The surface that this minibinder covered was mostly helical, with a stretch of loop alongside, and it mixed aromatic and aliphatic side chains with charged ones. It belongs to a bacterial HEPN domain-containing protein, and the sequence used here may be a single domain of it.

The target's sequence: MICYIHILTICAESPKLLYNAALFRVRNIFTGYDKEHRTENEVEVFQEVALLQRSYPNMHVRRVISYTHLEKMMRVTENADFFSGLPRQTAQQMVKQSVTDFKNWLASLREYKKHTRKVSG

The starting binder, 71 residues long: GLSVLEKLDLIEKEVPKATNPEEAIKAFAILMDLMDSDDSDDPEVYDRFIEVFNKIFDKYMDIMFRKRFGQ

Structure prediction before any mutation:
Amino acid sequence: MICYIHILTICAESPKLLYNAALFRVRNIFTGYDKEHRTENEVEVFQEVALLQRSYPNMHVRRVISYTHLEKMMRVTENADFFSGLPRQTAQQMVKQSVTDFKNWLASLREYKKHTRKVSG
Amino acid sequence: GLSVLEKLDLIEKEVPKATNPEEAIKAFAILMDLMDSDDSDDPEVYDRFIEVFNKIFDKYMDIMFRKRFGQ
């Protein structure tokens, strides 16, 4: 018999699982972009990019994937974390937050490098 | 001094201690500076770099998630 605690635990973990699944794709697109010899994970994710672009030929995925393209990609690939029973707006928010946090990470790294180079120079 | 692999081990040990995004960014910068200074094509060093990179990345994103949605 599944108890309420197990059900609530599964529901509480679903947003984090989706957030991480989205970040996995963002990271692997970023590191695998225009790369001649992709890792196994990069190959897998670029197969999803190919399916997206067959389904929506005008969506040209860039090195940092947009929220719009990522959300569509996870829908056309029928991603299990995206379709895990979360309310649609919550699932979309997790995917959007993953892209936002990745962009913030890039910006923060650039900011830190500027400060370090000034000290060195 | 320490080898590149030993320095990567030290960076890796500090990752779980990060409590805010600025600490994780500092760890990234130290990692990137280390790899910029290393000219070896040693596949073991590269594999360790990727592993440590992914750990810091996961830590940073976990901190950001908890700030937004959790404890």

Changes were tried one at a time, each on the best design so far, called the working design here. All the structures and effects described are computational predictions evaluated at the interface, and none was measured.

The first variant made the change Ala29→Ile in the binder's second helix, where the alanine rested against the target's Tyr112. Predicted binding was weaker. The variant could not be placed on the target with confidence, so its contacts could not be read. Alanine's methyl group lets a helix lie close to an aromatic ring, and a branched side chain may have been too bulky for that.

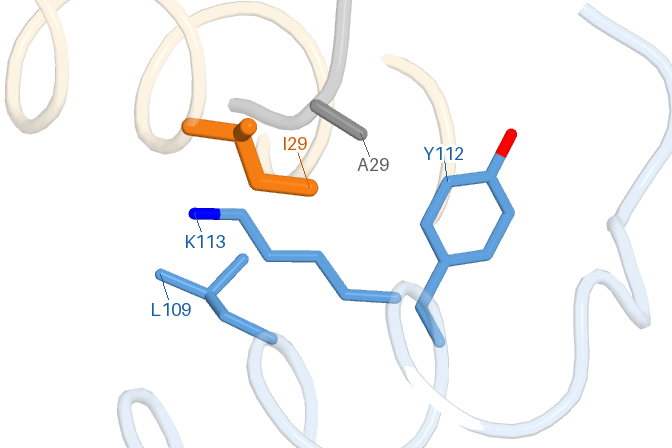
Ala29→Ile beside the target's Leu109, Tyr112 and Lys113, with the old side chain in gray, the new one in orange and target residues in blue. Each close-up shows one of several predicted models, with close polar atoms joined by dashes; the description keeps to bonds found in a majority of the models.

Phe57→Trp changed a residue of the binder's third helix that nestled among the target's Leu23, Arg27, Phe102 and Trp105. This variant scored below the working design, and it too lacked a reliable bound structure. A plausible reading is that phenylalanine already filled this hollow, leaving little room for tryptophan's double ring.

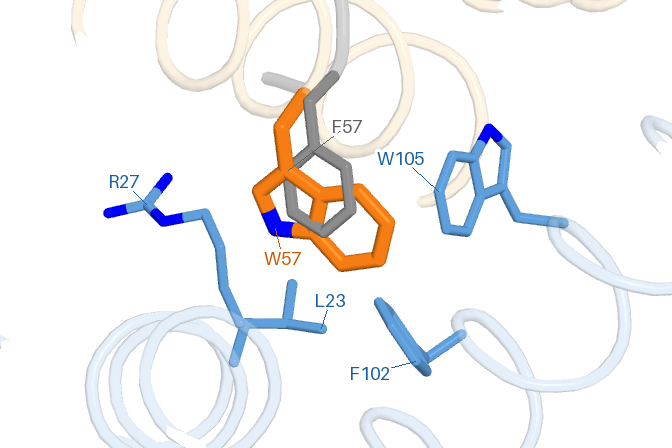
Phe57→Trp among the target's Leu23, Arg27, Phe102 and Trp105.

Further along that helix came Met64→Val, at a methionine that leaned on the target's Asp101. The modelled interaction got stronger, and this became the working design. Valine only grazed the target's Tyr19 and Asp101, while the binder's Phe53 picked up a contact with the target's Thr31. Since valine itself touched so little, the shorter side chain may have helped by letting the helix settle differently.

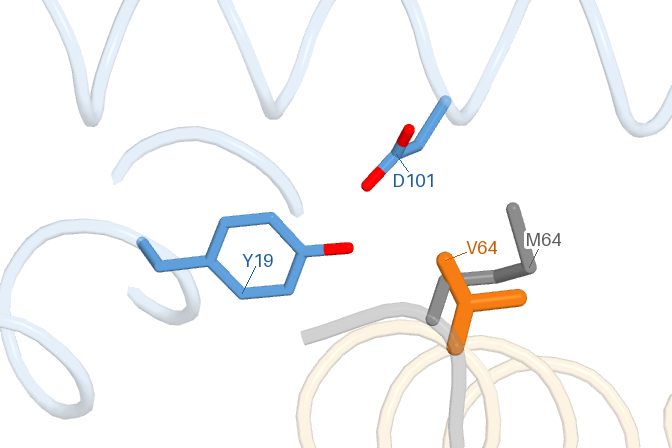
Met64→Val near the target's Tyr19 and Asp101.

Asp36→Lys reversed a charge in the second helix, where the aspartate just brushed the target's Lys113. The change was predicted to be deleterious. The new lysine found no lasting partner on the target. Even a loosely placed acid can attract a nearby lysine, and the swap probably turned that attraction into repulsion.

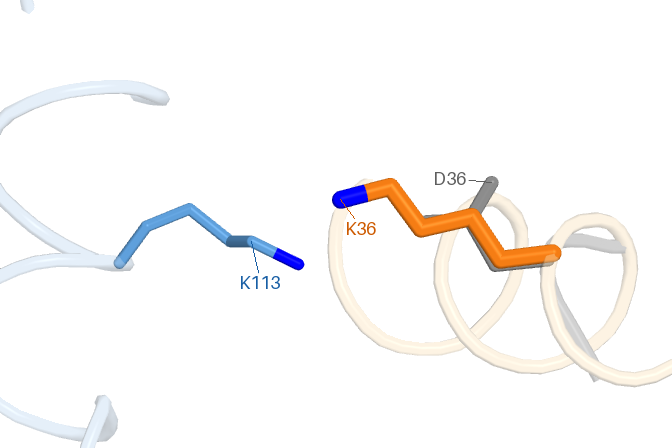
Asp36→Lys near the target's Lys113.

With Phe65→Trp, a ring in the third helix that lay against the target's Lys16 and Tyr19 was enlarged. Predicted binding became much stronger, and the change was carried forward. Tryptophan kept those neighbours and also reached the target's Pro15 and Met94. Elsewhere in the binder, Phe69 gave up its contact with Met94, and Ile50 gained one with the target's Thr39. This patch seems broad enough to reward a larger flat ring, which can cover proline, methionine and the hydrocarbon stem of lysine together.

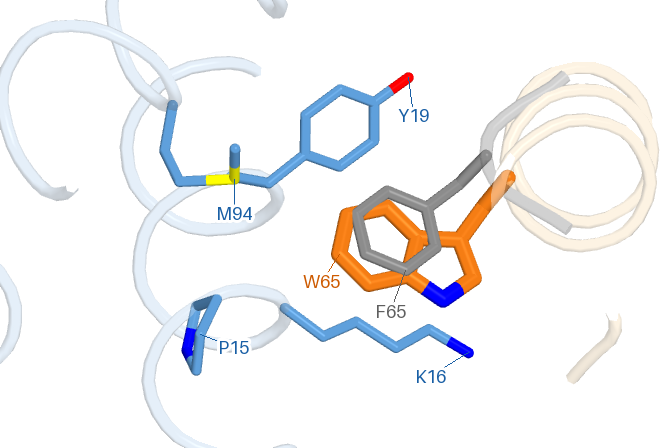
Phe65→Trp with the target's Pro15, Lys16, Tyr19 and Met94.

Ile25→Phe put a ring in the second helix, in place of an isoleucine seated against the target's Ser108, Leu109 and Tyr112. The result was expected to be a far weaker binder. Phenylalanine held those contacts and added the target's Trp105, but the binder's Lys26 came away from Tyr112, and its Asp33 lost a salt bridge to the target's Lys113. The ring probably propped the helix away from the surface, costing more than it gained.

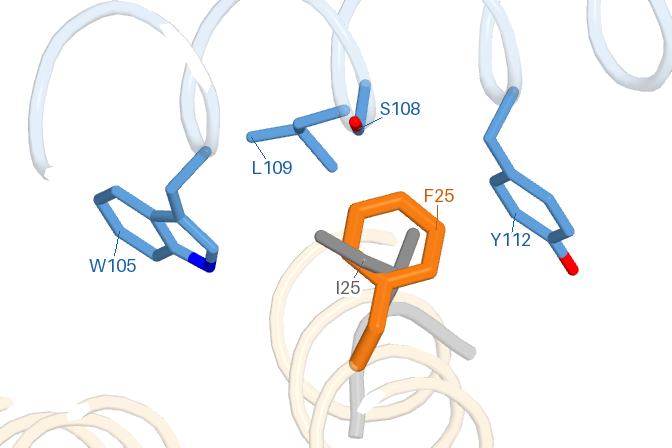
Ile25→Phe with the target's Trp105, Ser108, Leu109 and Tyr112.

In the third helix, Ile50→Thr replaced a side chain that touched the target's Thr31 and Thr39. It scored below the working design. The new threonine made no consistent contact with the target. It is branched like isoleucine but shorter and more polar, so it likely lacked the nonpolar reach to meet the methyl groups of the target's threonines.

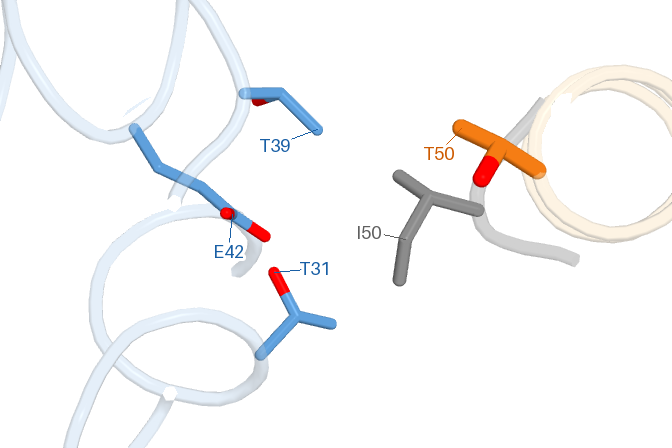
Ile50→Thr near the target's Thr31, Thr39 and Glu42.

Ala29→Tyr returned to the alanine facing the target's Tyr112. The modelled interaction weakened. The new tyrosine still met Tyr112, and the binder's Ile25 gained a contact with the target's Trp105. However, the binder lost the salt bridge from its Asp33 to Lys113, along with the contacts from its Ile50 to Thr39 and its Phe53 to Thr31. Such scattered losses suggest that the whole binder shifted to make room. Together with the isoleucine variant, this pointed to a position suited to a small side chain.

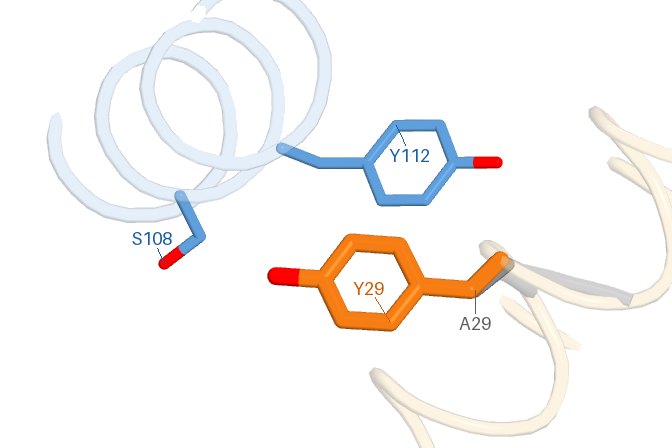
Ala29→Tyr near the target's Ser108 and Tyr112, with the old binder superimposed on the new pose.

Tyr46→Phe removed a hydroxyl group from the third helix. The tyrosine lay against His37 and Thr39 in the target's loop and formed hydrogen bonds to the target's Glu42 and the backbone of its Thr31. Predicted binding was far weaker. Phenylalanine had no stable hold on the target, and the binder's Ile50 also slipped off Thr39. A hydroxyl can both donate and accept hydrogen bonds, and here it apparently anchored the ring against the loop.

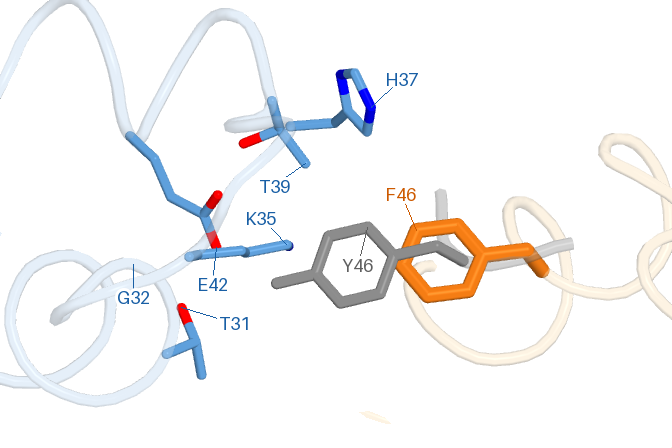
Tyr46→Phe with the target's Thr31, Gly32, Lys35, His37, Thr39 and Glu42.

Asp58→Asn, also in the third helix, took the charge off a residue that formed a salt bridge with the target's Arg27. The change was predicted to be neutral, and the aspartate stayed. Asparagine made only glancing contact with the arginine. The bridge may have been worth little because water competes well for charges at the rim of an interface.

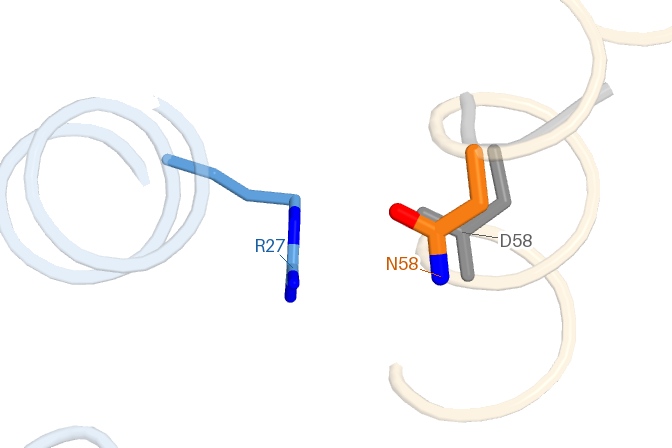
Asp58→Asn beside the target's Arg27.

Val64→Tyr revisited the valine that skimmed the target's Tyr19 and Asp101. This variant scored far below the working design. Despite its size, the tyrosine made no sustained contact with the target. The contacts do not account for so large a drop, although the order of valine, then methionine, then tyrosine suggests that bulk was unwelcome here.

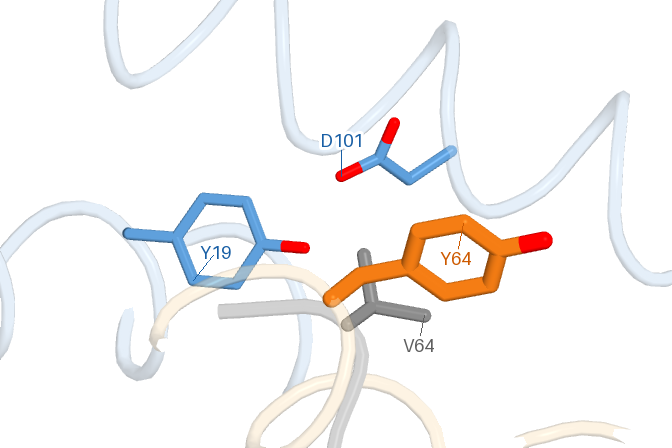
Val64→Tyr near the target's Tyr19 and Asp101.

Leu5→Phe altered the binder's first helix, at a leucine with no regular contact with the target. The change was predicted to be beneficial and joined the working design. Phenylalanine did not engage the target either, so the contacts offer no explanation. An effect on how the binder's own helices fit together is possible, but that is a guess.

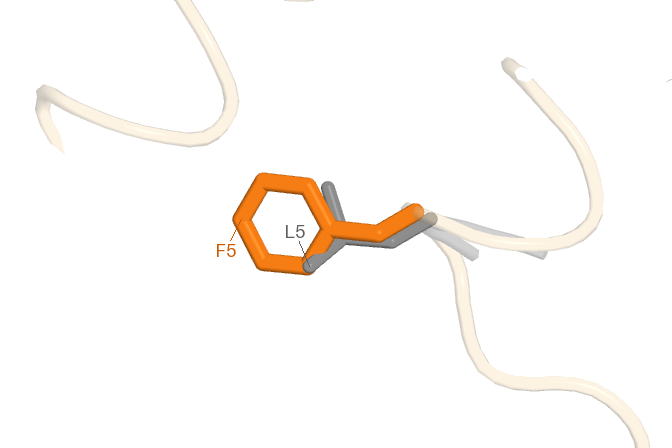
Leu5→Phe, with no target residue close enough to be drawn.

Met61→Phe exchanged a flexible side chain in the third helix for a rigid one, where the methionine fitted between the target's Leu23, Asp101 and Trp105. The modelled interaction got much weaker. The ring kept those neighbours and added the target's Tyr19 and Phe102. Farther up the interface, though, the binder's Pro43 and Tyr46 both left the target's His37, and Tyr46 lost its hydrogen bond to the Thr31 backbone. The ring may have tilted the helix and lifted its other end off the loop.

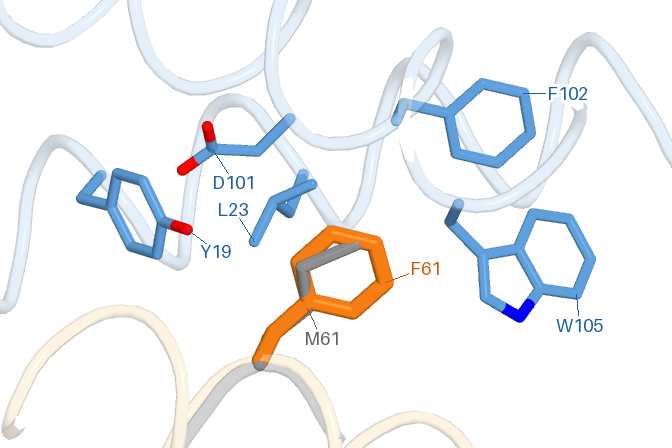
Met61→Phe among the target's Tyr19, Leu23, Asp101, Phe102 and Trp105.

Phe28→Ile replaced a ring in the second helix that rested on the target's Trp105. Predicted binding was about the same, so the working design did not change. Isoleucine touched both Trp105 and the target's Leu109, and the binder's Met32 also reached Leu109. The position evidently did not need an aromatic ring, and the new contacts may simply have made up for the surface removed.

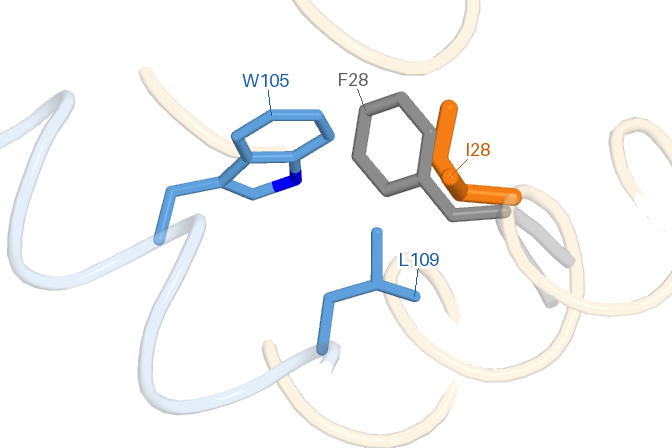
Phe28→Ile with the target's Trp105 and Leu109.

Phe28→Met tried an unbranched side chain in place of the same ring against Trp105. This variant was expected to be a stronger binder, and it became the working design. Methionine met Trp105 and Leu109, and the binder's Met32 again gained Leu109. These were the same partners as with isoleucine, so they alone do not explain the difference. Methionine's flexibility, and a sulfur that sits well against aromatic rings, may have given a closer fit.

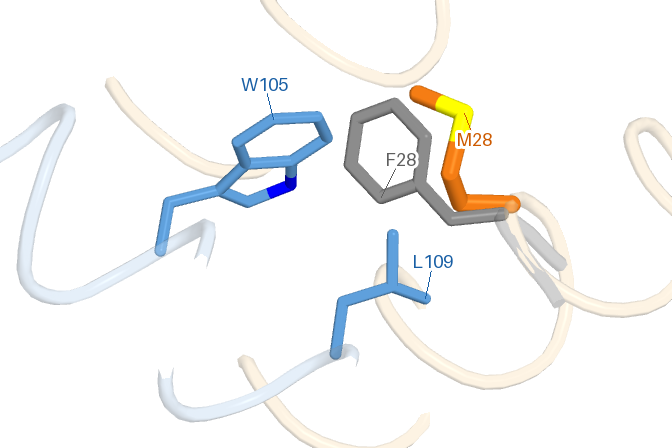
Phe28→Met with the target's Trp105 and Leu109.

Ile25→Phe was then tried again, now with methionine at the binder's position 28 and the isoleucine still against the target's Ser108, Leu109 and Tyr112. It scored far below the working design. The ring kept those partners, but the binder's Lys26 again lost Tyr112, and its Met28 lost Leu109. A similar result in both settings supported the idea that phenylalanine here pushes its neighbours off the target.

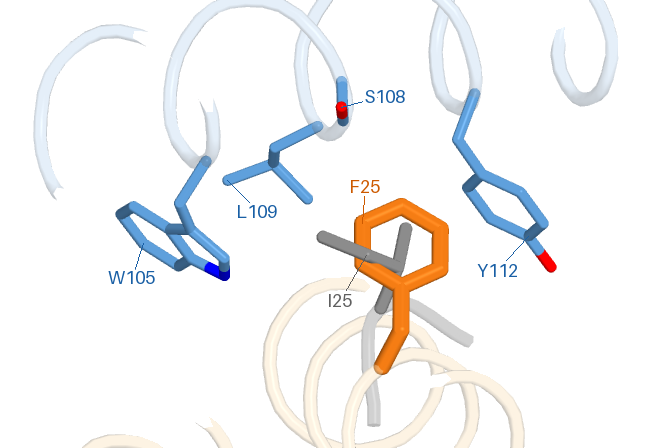
Ile25→Phe in the design carrying Met28, with the target's Trp105, Ser108, Leu109 and Tyr112.

The best design overall combined Leu5→Phe, Phe28→Met, Met64→Val and Phe65→Trp. Its predicted binding was far stronger than that of the starting binder, and its interface was modelled with confidence.

The final sequence: GLSVFEKLDLIEKEVPKATNPEEAIKAMAILMDLMDSDDSDDPEVYDRFIEVFNKIFDKYMDIVWRKRFGQ

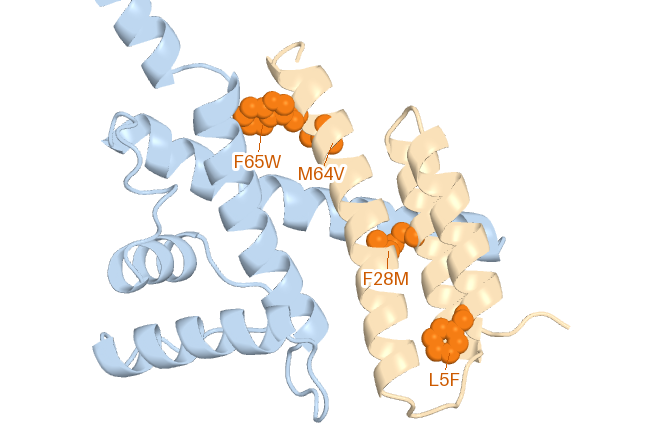
The whole final complex, with the target in pale blue, the binder in pale orange and the side chains that differ from the start as orange spheres.

For this target, the predictions favored a nonpolar face fitted closely around its Trp105. On the binder's third helix, that meant phenylalanine at 57 in the hollow by the target's Leu23 and Phe102, flexible methionine at 61 and compact valine at 64. At one end of that helix, the models preferred a broad tryptophan at 65 over the target's Pro15, Lys16, Tyr19 and Met94. At the other, they preferred Tyr46 with its hydrogen-bonding hydroxyl, backed by nonpolar Ile50. On the second helix, they favored isoleucine at 25, methionine at 28 and a small alanine at 29 along the target's stretch from Trp105 to Tyr112. Phenylalanine at 5 also scored well, for no clear reason.

The predictions argued against extra bulk at binder positions 25, 29, 57, 61 and 64, against removing the hydroxyl at 46 or shortening 50 to threonine, and against a positive charge at 36 near the target's Lys113. The salt bridge to the target's Arg27 appeared dispensable. A larger side chain was predicted to help where the surface seemed to have room, as at 65, while at 25 and 61 any local contacts it added came with losses elsewhere.